# Shaping a nanobody against an HPr-family protein

The target is a small protein from Oscillospiraceae, or possibly one domain of it, annotated as a PTS HPr component with a phosphorylation site. The surface of interest consists of helices and an adjoining loop, and the binder is a 112-residue nanobody (VHH).

Target sequence: MVTEYTAYKIRFTTVKEVQQFIRLANMVGYTIDLKQSHYCVNASSIVGIFALDLENEVIMFVPTEHEKNAEEMFAEFIIK

Starting nanobody: EVQLVESGGGLVQAGGSLRLSCVASGITIDDDIVAWYRQPPGNERDWVATIWKSKTFYADSVKGRFTVSRDNAKNTLYLQMNSLEPEDTATYYCWDGDNEIWGQGTLVTVSS

Structure prediction before any mutation:
């Protein structure tokens, strides 16, 4: 069975927001992946996230069955 | 000194209610991710509820029965627990995710 994903553009303005994002990502019961250029990292990984260029937007992938939860929980980070 | 102190635990019959409090000192929690966790006897610590800014999030097992809230003026986090069931028996811990601090816990026992 193939899991469908919904993509969101996200951005961080402070290191505190990045840490808060990671903690929220660890609380949800589903996997979140972040992609930027050639990097793809798990949103629950602090080491992985800080490999990204955090001054620019990142694409967040969420299983489509959880998109409503993600839109609510991560609203502070979603742009557009 | 920085600490979180839980209170309000006790023995309650199934179907009853309790309100837990968590008072923060030495830090402010008003913009932090703060949460309640619980540890049933002999088990791992489980996430219960989170409040961040004006948003609240709940574990499926407690949705509709528990309400997390925060009074920033009192630097206090609350957990209102209604319709308690024996499986809610646990030590309840307050957690501040931004400062990575745990409280000492307060025991809740729900009898049949």
């Amino acid at each position: 069975m193939v899991t469908e994903y919904t993509a969101y553009k996200i951005r961080f303005t402070t290191v505190k927001e990045v840490q808060q994002f990671i903690r929220l990502a660890n609380m949800v019961g589903y996997t979140i992946d972040l992609k930027q250029s050639h990097y793809c990292v798990n949103a629950s990984s602090i080491v992985g996230i800080f490999a990204l260029d955090l001054e620019n937007e990142v694409i967040m992938f969420v299983p489509t069955e959880h998109e409503k939860n993600a839109e609510e929980m991560f609203a502070e980070f979603i742009i557009k | 000194e920085v600490q979180l102190v839980e209170s309000g635990g006790g023995l309650v019959q199934a179907g009853g209610s309790l309100r837990l409090s968590c008072v923060a000192s030495g830090i402010t929690i008003d913009d932090d991710i703060v949460a309640w966790y619980r540890q049933p006897p002999g088990n791992e610590r489980d996430w219960v509820a989170t409040i961040w800014k004006s948003k609240t999030f709940y574990a499926d097992s407690v949705k509709g029965r528990f309400t997390v809230s925060r009074d920033n003026a009192k630097n206090t986090l609350y957990l209102q627990m209604n319709s308690l069931e024996p499986e809610d028996t646990a030590t309840y811990y307050c957690w501040d995710g931004d400062n990575e601090i745990w409280g000492q816990g307060t025991l809740v026992t729900v009898s049949s």

All structures and binding effects here are computed estimates that only experiments could confirm. Residues are numbered sequentially along each chain, with no antibody numbering scheme. Every substitution was made in the nanobody, and each trial was compared with the working design, the best up to that point. The starting nanobody could not be placed reliably on the target.

## Trial 1: T56→I and F57→D

Predicted affinity after T56→I and F57→D in CDR2: reduced. The pair traded a hydroxyl for hydrocarbon and an aromatic ring for an acid. Neither version docked convincingly, so no contacts explained the decline, and the starting design stayed.

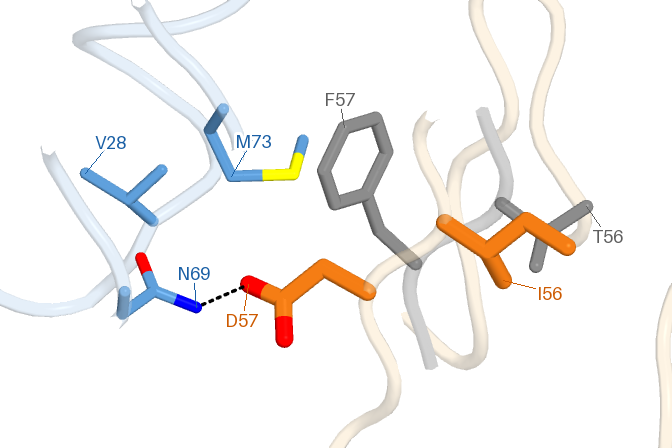
F57→D and T56→I with target V28, N69 and M73, showing old side chains in gray, new ones in orange and target residues in blue. Dashes in these pictures mark polar contacts in a single prediction; the discussion ignores those that don't recur across predictions.

## Trial 2: G97→D and D98→S

Two substitutions were made in CDR3, G97→D and D98→S, and the predicted outcome was a decline in binding. They moved a negative charge back one position and removed a flexible glycine. The binding mode remained uncertain, leaving the cause unclear, and both were dropped.

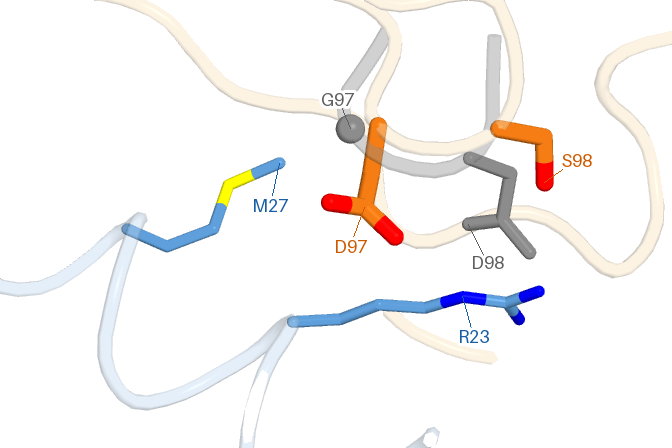
D98→S and G97→D with target R23 and M27, the old binder overlaid on the new pose.

## Trial 3: D31→S and W52→Y

With D31→S in CDR1 and W52→Y in CDR2, binding was expected to increase, and this became the working design.

A credible pose appeared. The nanobody's Y52 lay against target Q20, L24 and E76 and hydrogen-bonded to E76, while S31 made no lasting contact. Tyrosine plausibly suits this mixed patch by offering a ring to the leucine and a hydroxyl to the acid, although removing D31's charge may also have helped.

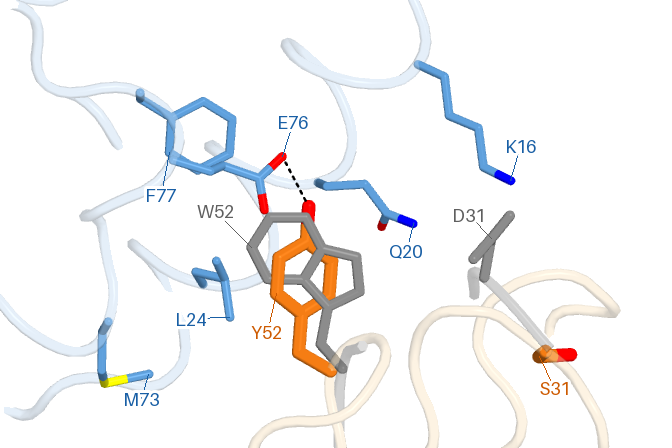
W52→Y and D31→S with target K16, Q20, L24 and E76.

## Trial 4: V34→L, W95→F and D98→N

Modelled affinity after V34→L in CDR1, with W95→F and D98→N in CDR3: sharply reduced. The variant no longer docked reliably and was discarded.

Beforehand, the nanobody's W95 had rested on target R23 and M27, and D98 had formed salt bridges with K16 and R23, which neutral asparagine cannot do. V34 had no steady target contact, but a larger leucine might have disturbed the nanobody's own packing.

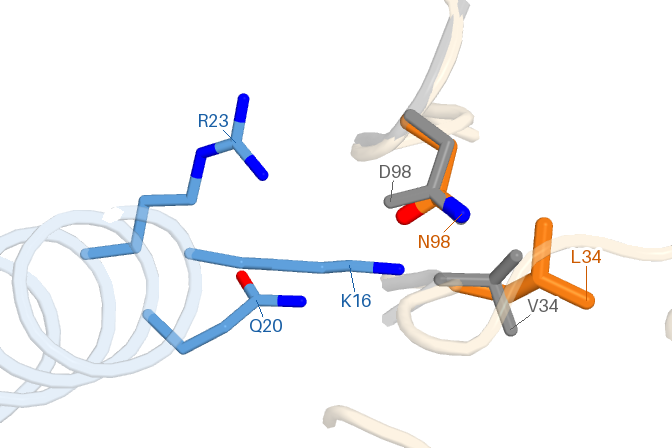
D98→N and V34→L with target K16, Q20 and R23, the variant overlaid on the earlier pose.

## Trial 5: F57→D and W95→F

F57→D in CDR2 was paired with W95→F in CDR3. The computed result was a large improvement in binding, and both were carried forward.

The pose shifted. Where F57 had leaned on target E72 and M73, D57 hydrogen-bonded to the backbone of target G29 and sat against N69. A short carboxylate is a natural partner for an exposed loop backbone. The smaller F95 kept target M27 but released R23.

Elsewhere, the nanobody's I33 gained target Q20 and L24, its framework W47 moved from M27 and M73 to V28, and its D32 lost a salt bridge to K16. Both substitutions had appeared in losing variants, so their value seemed to depend on their surroundings.

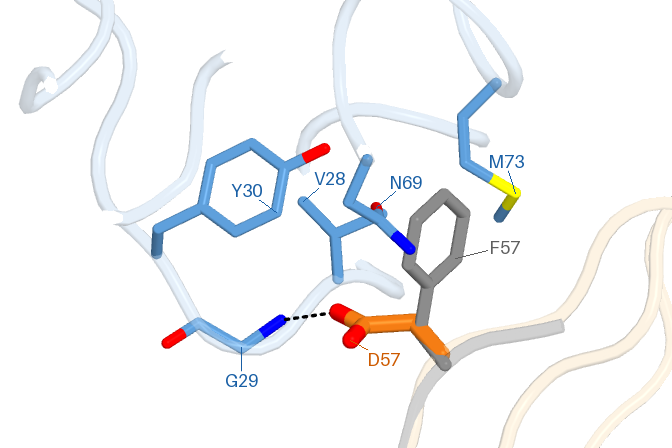
F57→D with target V28, G29, Y30 and N69, the old binder overlaid on the new pose.

## Trial 6: I33→P, D57→E and D98→E

Once I33→P, D57→E and D98→E were introduced, one in each CDR, binding was expected to fall steeply. The pose became uncertain, and none was kept.

The nanobody's I33 had spanned target Q20, R23, L24 and M27, a reach proline would struggle to match. The glutamates preserved charge but added length, possibly misaligning D57's bond to target G29, or D98's hydrogen bond to Q20 and salt bridge to R23.

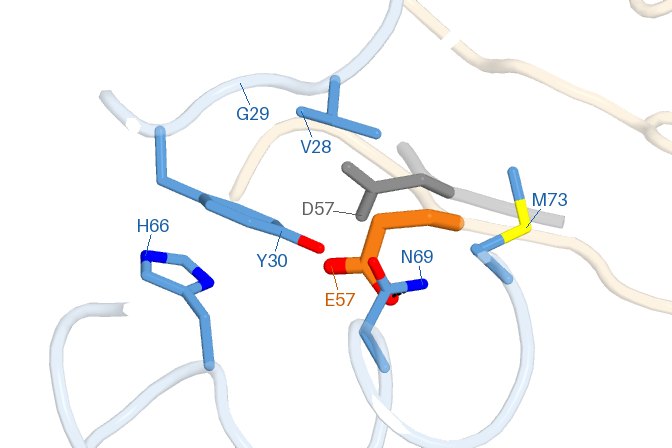
D57→E with target V28, G29, Y30 and N69.

## Trial 7: Y52→E and G97→Y

Predicted affinity after Y52→E in CDR2 and G97→Y in CDR3: much reduced. With no dependable pose, the pair was rejected.

Glutamate removed the ring covering target L24 and probably brought like charges together at target E76. The nanobody's G97 had hydrogen-bonded to target R23 through its backbone, an arrangement a bulky side chain might disrupt.

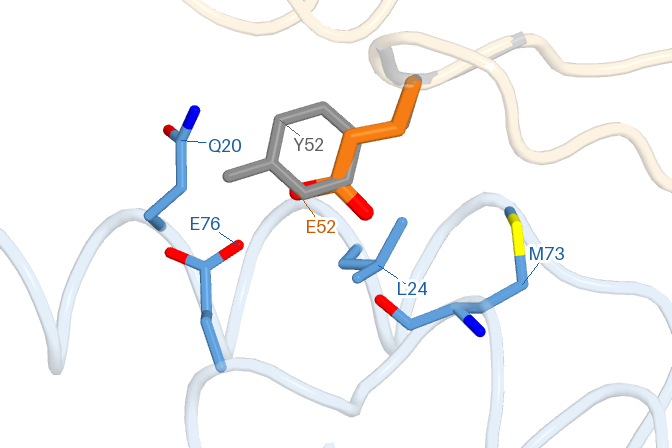
Y52→E with target Q20, L24 and E76, the variant overlaid on the earlier pose.

## Trial 8: S31→D, F95→W and N99→Y

This trial combined S31→D in CDR1 with F95→W and N99→Y in CDR3. The predicted outcome was a large decline in binding, without a reliable pose, and the working design stood.

The nanobody's S31 had only grazed target Q20, F95 had rested on M27, and N99 had no steady partner. Restored charge or added bulk could have interfered, but the contacts did not identify a cause.

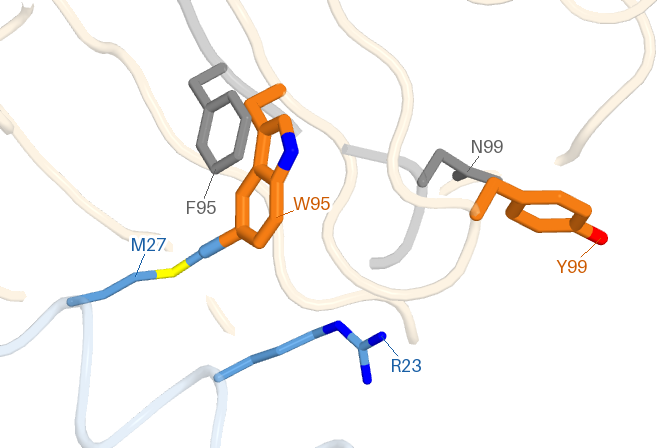
F95→W and N99→Y with target R23 and M27.

## Trial 9: S31→F and Y52→E

With S31→F in CDR1 and Y52→E in CDR2, binding was expected to drop substantially. Docking became unreliable, and both were discarded.

Phenylalanine added a ring at the interface's edge, near target Q20. Glutamate again removed the tyrosine bonded to target E76. Two losses sharing Y52→E suggested that an acid fits poorly here, though it was never tested alone.

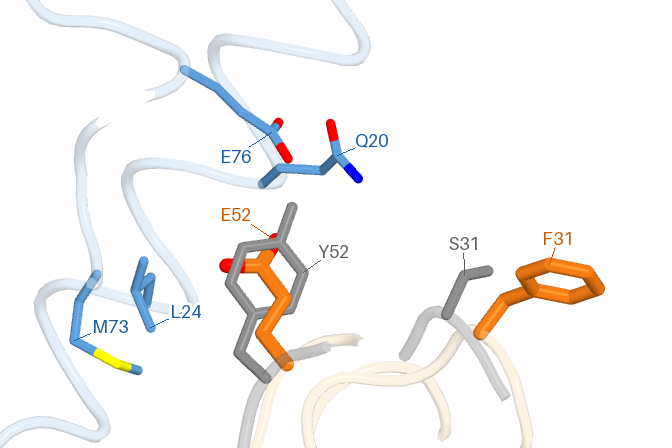
Y52→E and S31→F with target Q20, L24 and E76.

## Trial 10: G97→F and D98→P

Computed affinity after G97→F and D98→P in CDR3: greatly reduced. The variant could not be placed with confidence and was set aside.

The original pair had held target R23 through a backbone hydrogen bond and a salt bridge, with D98 also bonding to Q20. Proline has no polar side chain for that job, and losing glycine while adding proline probably restricted the loop's shape.

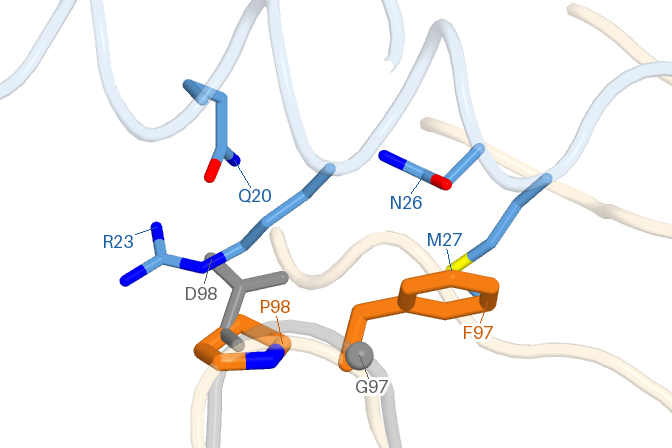
G97→F and D98→P with target Q20, R23 and M27, the variant overlaid on the earlier pose.

## Trial 11: S31→N, T56→D and D57→Y

S31→N in CDR1 accompanied T56→D and D57→Y in CDR2. Modelled binding declined steeply, no clear pose remained, and all three were dropped.

The nanobody's S31 had been marginal, but T56's backbone had bonded to target N69, and D57 to target G29. An acid at 56 apparently could not stand in for one at 57, or the tyrosine crowded the target's loop.

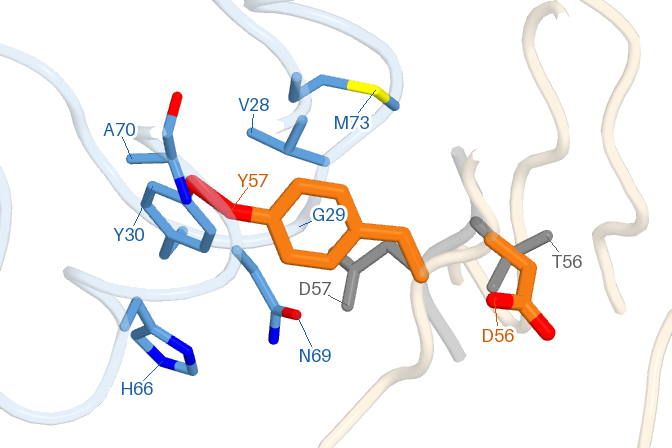
D57→Y and T56→D with target V28, G29, Y30 and N69.

## Trial 12: Y52→W and F95→W

Once Y52→W in CDR2 and F95→W in CDR3 restored both original tryptophans, binding was expected to decrease markedly. Neither was kept.

The complex still had a defined pose. The nanobody's W52 touched target L24, E76 and F77, but lost the Q20 contact and the hydrogen bond to E76. W95 stayed on target M27, which W47 now also touched. Larger rings apparently did not compensate for tyrosine's polar fit, though either substitution could have contributed.

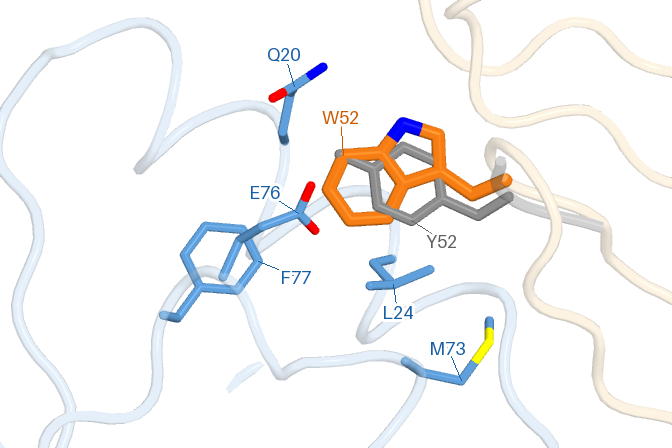
Y52→W with target Q20, L24, E76 and F77.

## Trial 13: I33→L and F95→E

Predicted affinity after I33→L in CDR1 and F95→E in CDR3: strongly reduced. The pose became doubtful, and the working design stayed.

Both original residues had pressed against target M27. Glutamate offered a charge to this greasy side chain, a likely mismatch, while leucine's different branching may have fitted the helix less well than isoleucine's.

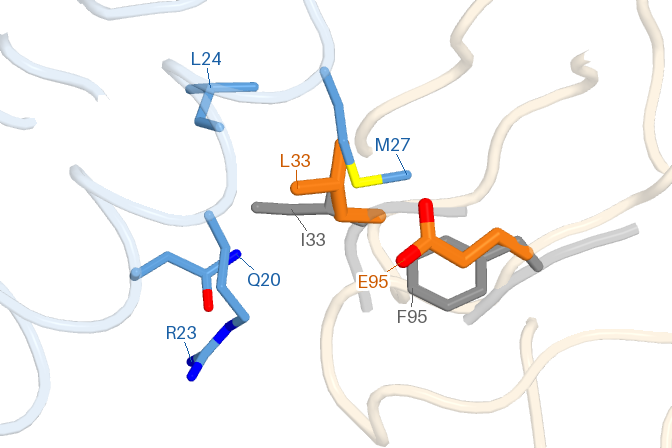
I33→L and F95→E with target Q20, R23, L24 and M27.

## Trial 14: V34→A and T56→H

The substitutions were V34→A in CDR1 and T56→H in CDR2. The predicted outcome was a large decline in binding, so neither was retained.

Like their predecessors, A34 brushed target M27 and H56 bonded through its backbone to target N69. The nanobody's I33 lost contact with target Q20, perhaps because its smaller neighbor gave less support. These modest differences did not explain so large a drop.

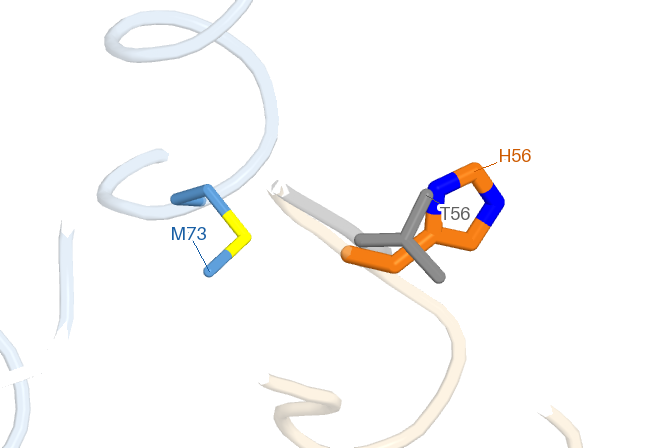
T56→H with target M73.

## Trial 15: S54→D, T56→I and D98→N

With S54→D and T56→I in CDR2 and D98→N in CDR3, binding was expected to increase. All three entered the working design.

The nanobody's residue 54 still had no steady partner, and I56 preserved the backbone bond to target N69. N98 gave up the salt bridge to target R23 but kept the hydrogen bond to Q20, which an amide can readily make. Y52 gained its own hydrogen bond to Q20. That added bond may have helped, but no single substitution could be credited.

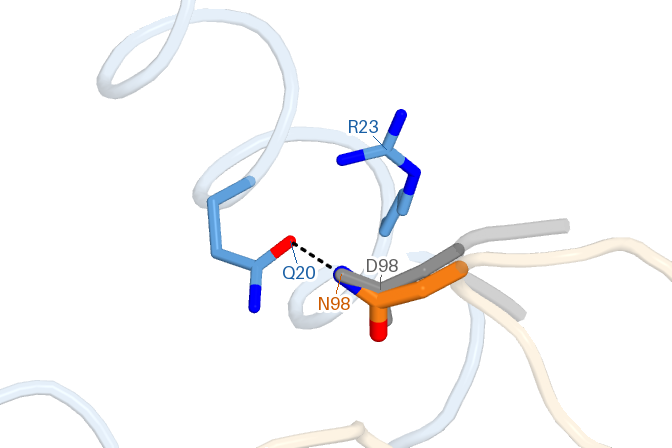
D98→N with target Q20 and R23.

## Trial 16: I33→V, Y52→R and D57→V

Modelled affinity after I33→V in CDR1, with Y52→R and D57→V in CDR2: sharply reduced. The variant lacked a trustworthy pose and was rejected.

V33 offered less surface to the target helix, and V57 had no side-chain group to bond with target G29. R52 could in principle pair with target E76, but it removed the ring against L24 and the hydroxyl, in a residue that had bonded to both Q20 and E76.

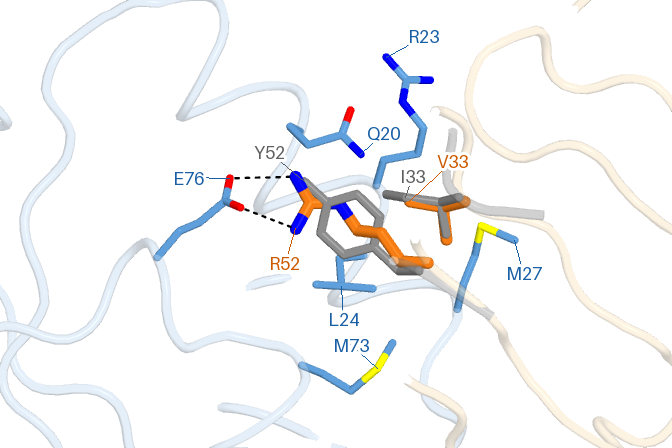
Y52→R and I33→V with target Q20, L24, M27 and E76.

## Trial 17: S31→R and F95→Y

S31→R in CDR1 was combined with F95→Y in CDR3. Predicted binding was essentially unchanged, and the working design was retained.

R31 skimmed target Q20 just as serine had, and Y95 rested on target M27 like phenylalanine. There seemed to be room for a long side chain at the rim and a hydroxyl on the ring, with no evident benefit.

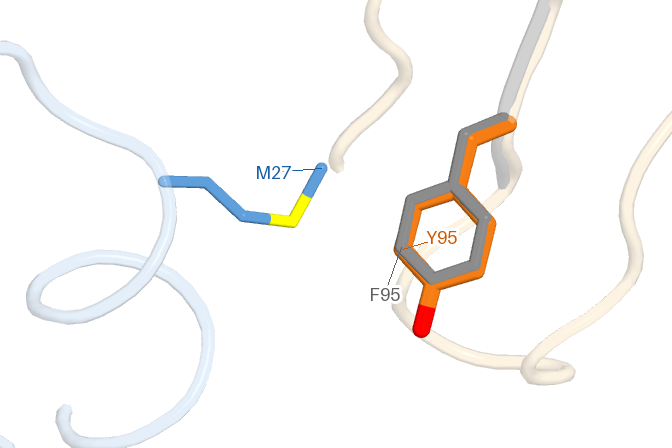
F95→Y with target M27.

## Trial 18: I56→A, D57→W and F95→L

Once I56→A and D57→W in CDR2 joined F95→L in CDR3, binding was expected to fall heavily. No convincing pose emerged, and none was kept.

Alanine could in principle preserve the backbone bond to target N69. However, tryptophan replaced the small acid bonded to target G29, and leucine removed the flat ring against M27. Either might have unsettled the interface.

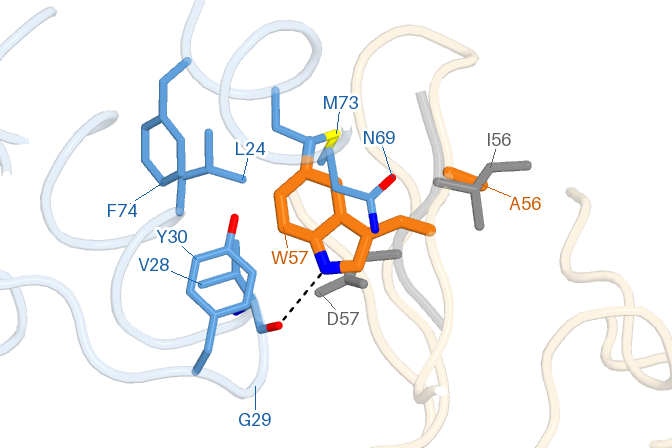
D57→W and I56→A with target V28, G29, N69 and M73.

## The resulting design

The best design came from trial 15 and carried D31→S, W52→Y, S54→D, T56→I, F57→D, W95→F and D98→N. Its predicted binding was far better than the starting nanobody's, and its interface was modelled with confidence.

Final sequence: EVQLVESGGGLVQAGGSLRLSCVASGITIDSDIVAWYRQPPGNERDWVATIYKDKIDYADSVKGRFTVSRDNAKNTLYLQMNSLEPEDTATYYCFDGNNEIWGQGTLVTVSS

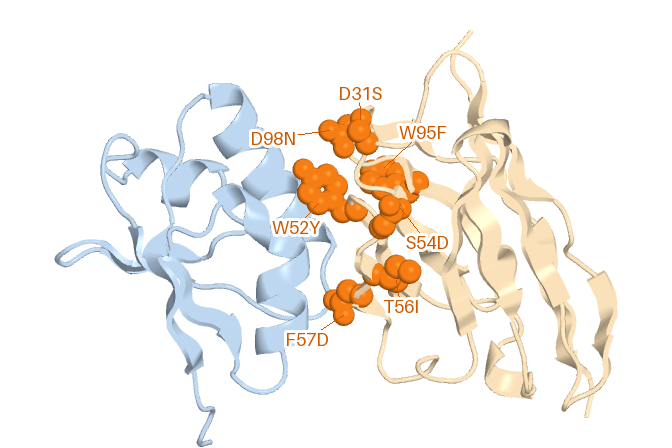
The whole final complex, with the target in pale blue, the nanobody in pale orange and side chains that differ from the start as orange spheres.

## What this target wants

The predictions favor hydrophobic cover for target L24 and M27, surrounded by hydrogen bonds. On the nanobody, that means isoleucine at 33, phenylalanine or tyrosine at 95, and tyrosine at 52, which covers L24 while bonding to Q20 and E76. Position 98 can reach target Q20 with a neutral amide, without a salt bridge to R23.

At the target's loop, the models favor a short acid at 57 for G29's backbone, beside residue 56's backbone bond to N69. The nanobody's W47 and T50 bond to target M27's backbone, K53 pairs with E76, and K55 lies against E72 and M73, though none of these four was varied.

The predictions argue against acids at 52 or 95, restoring tryptophan at both, bulky or hydrophobic replacements for D57, rings at G97, and changes to I33 or V34. Because substitutions always came in groups, these preferences remain inferences.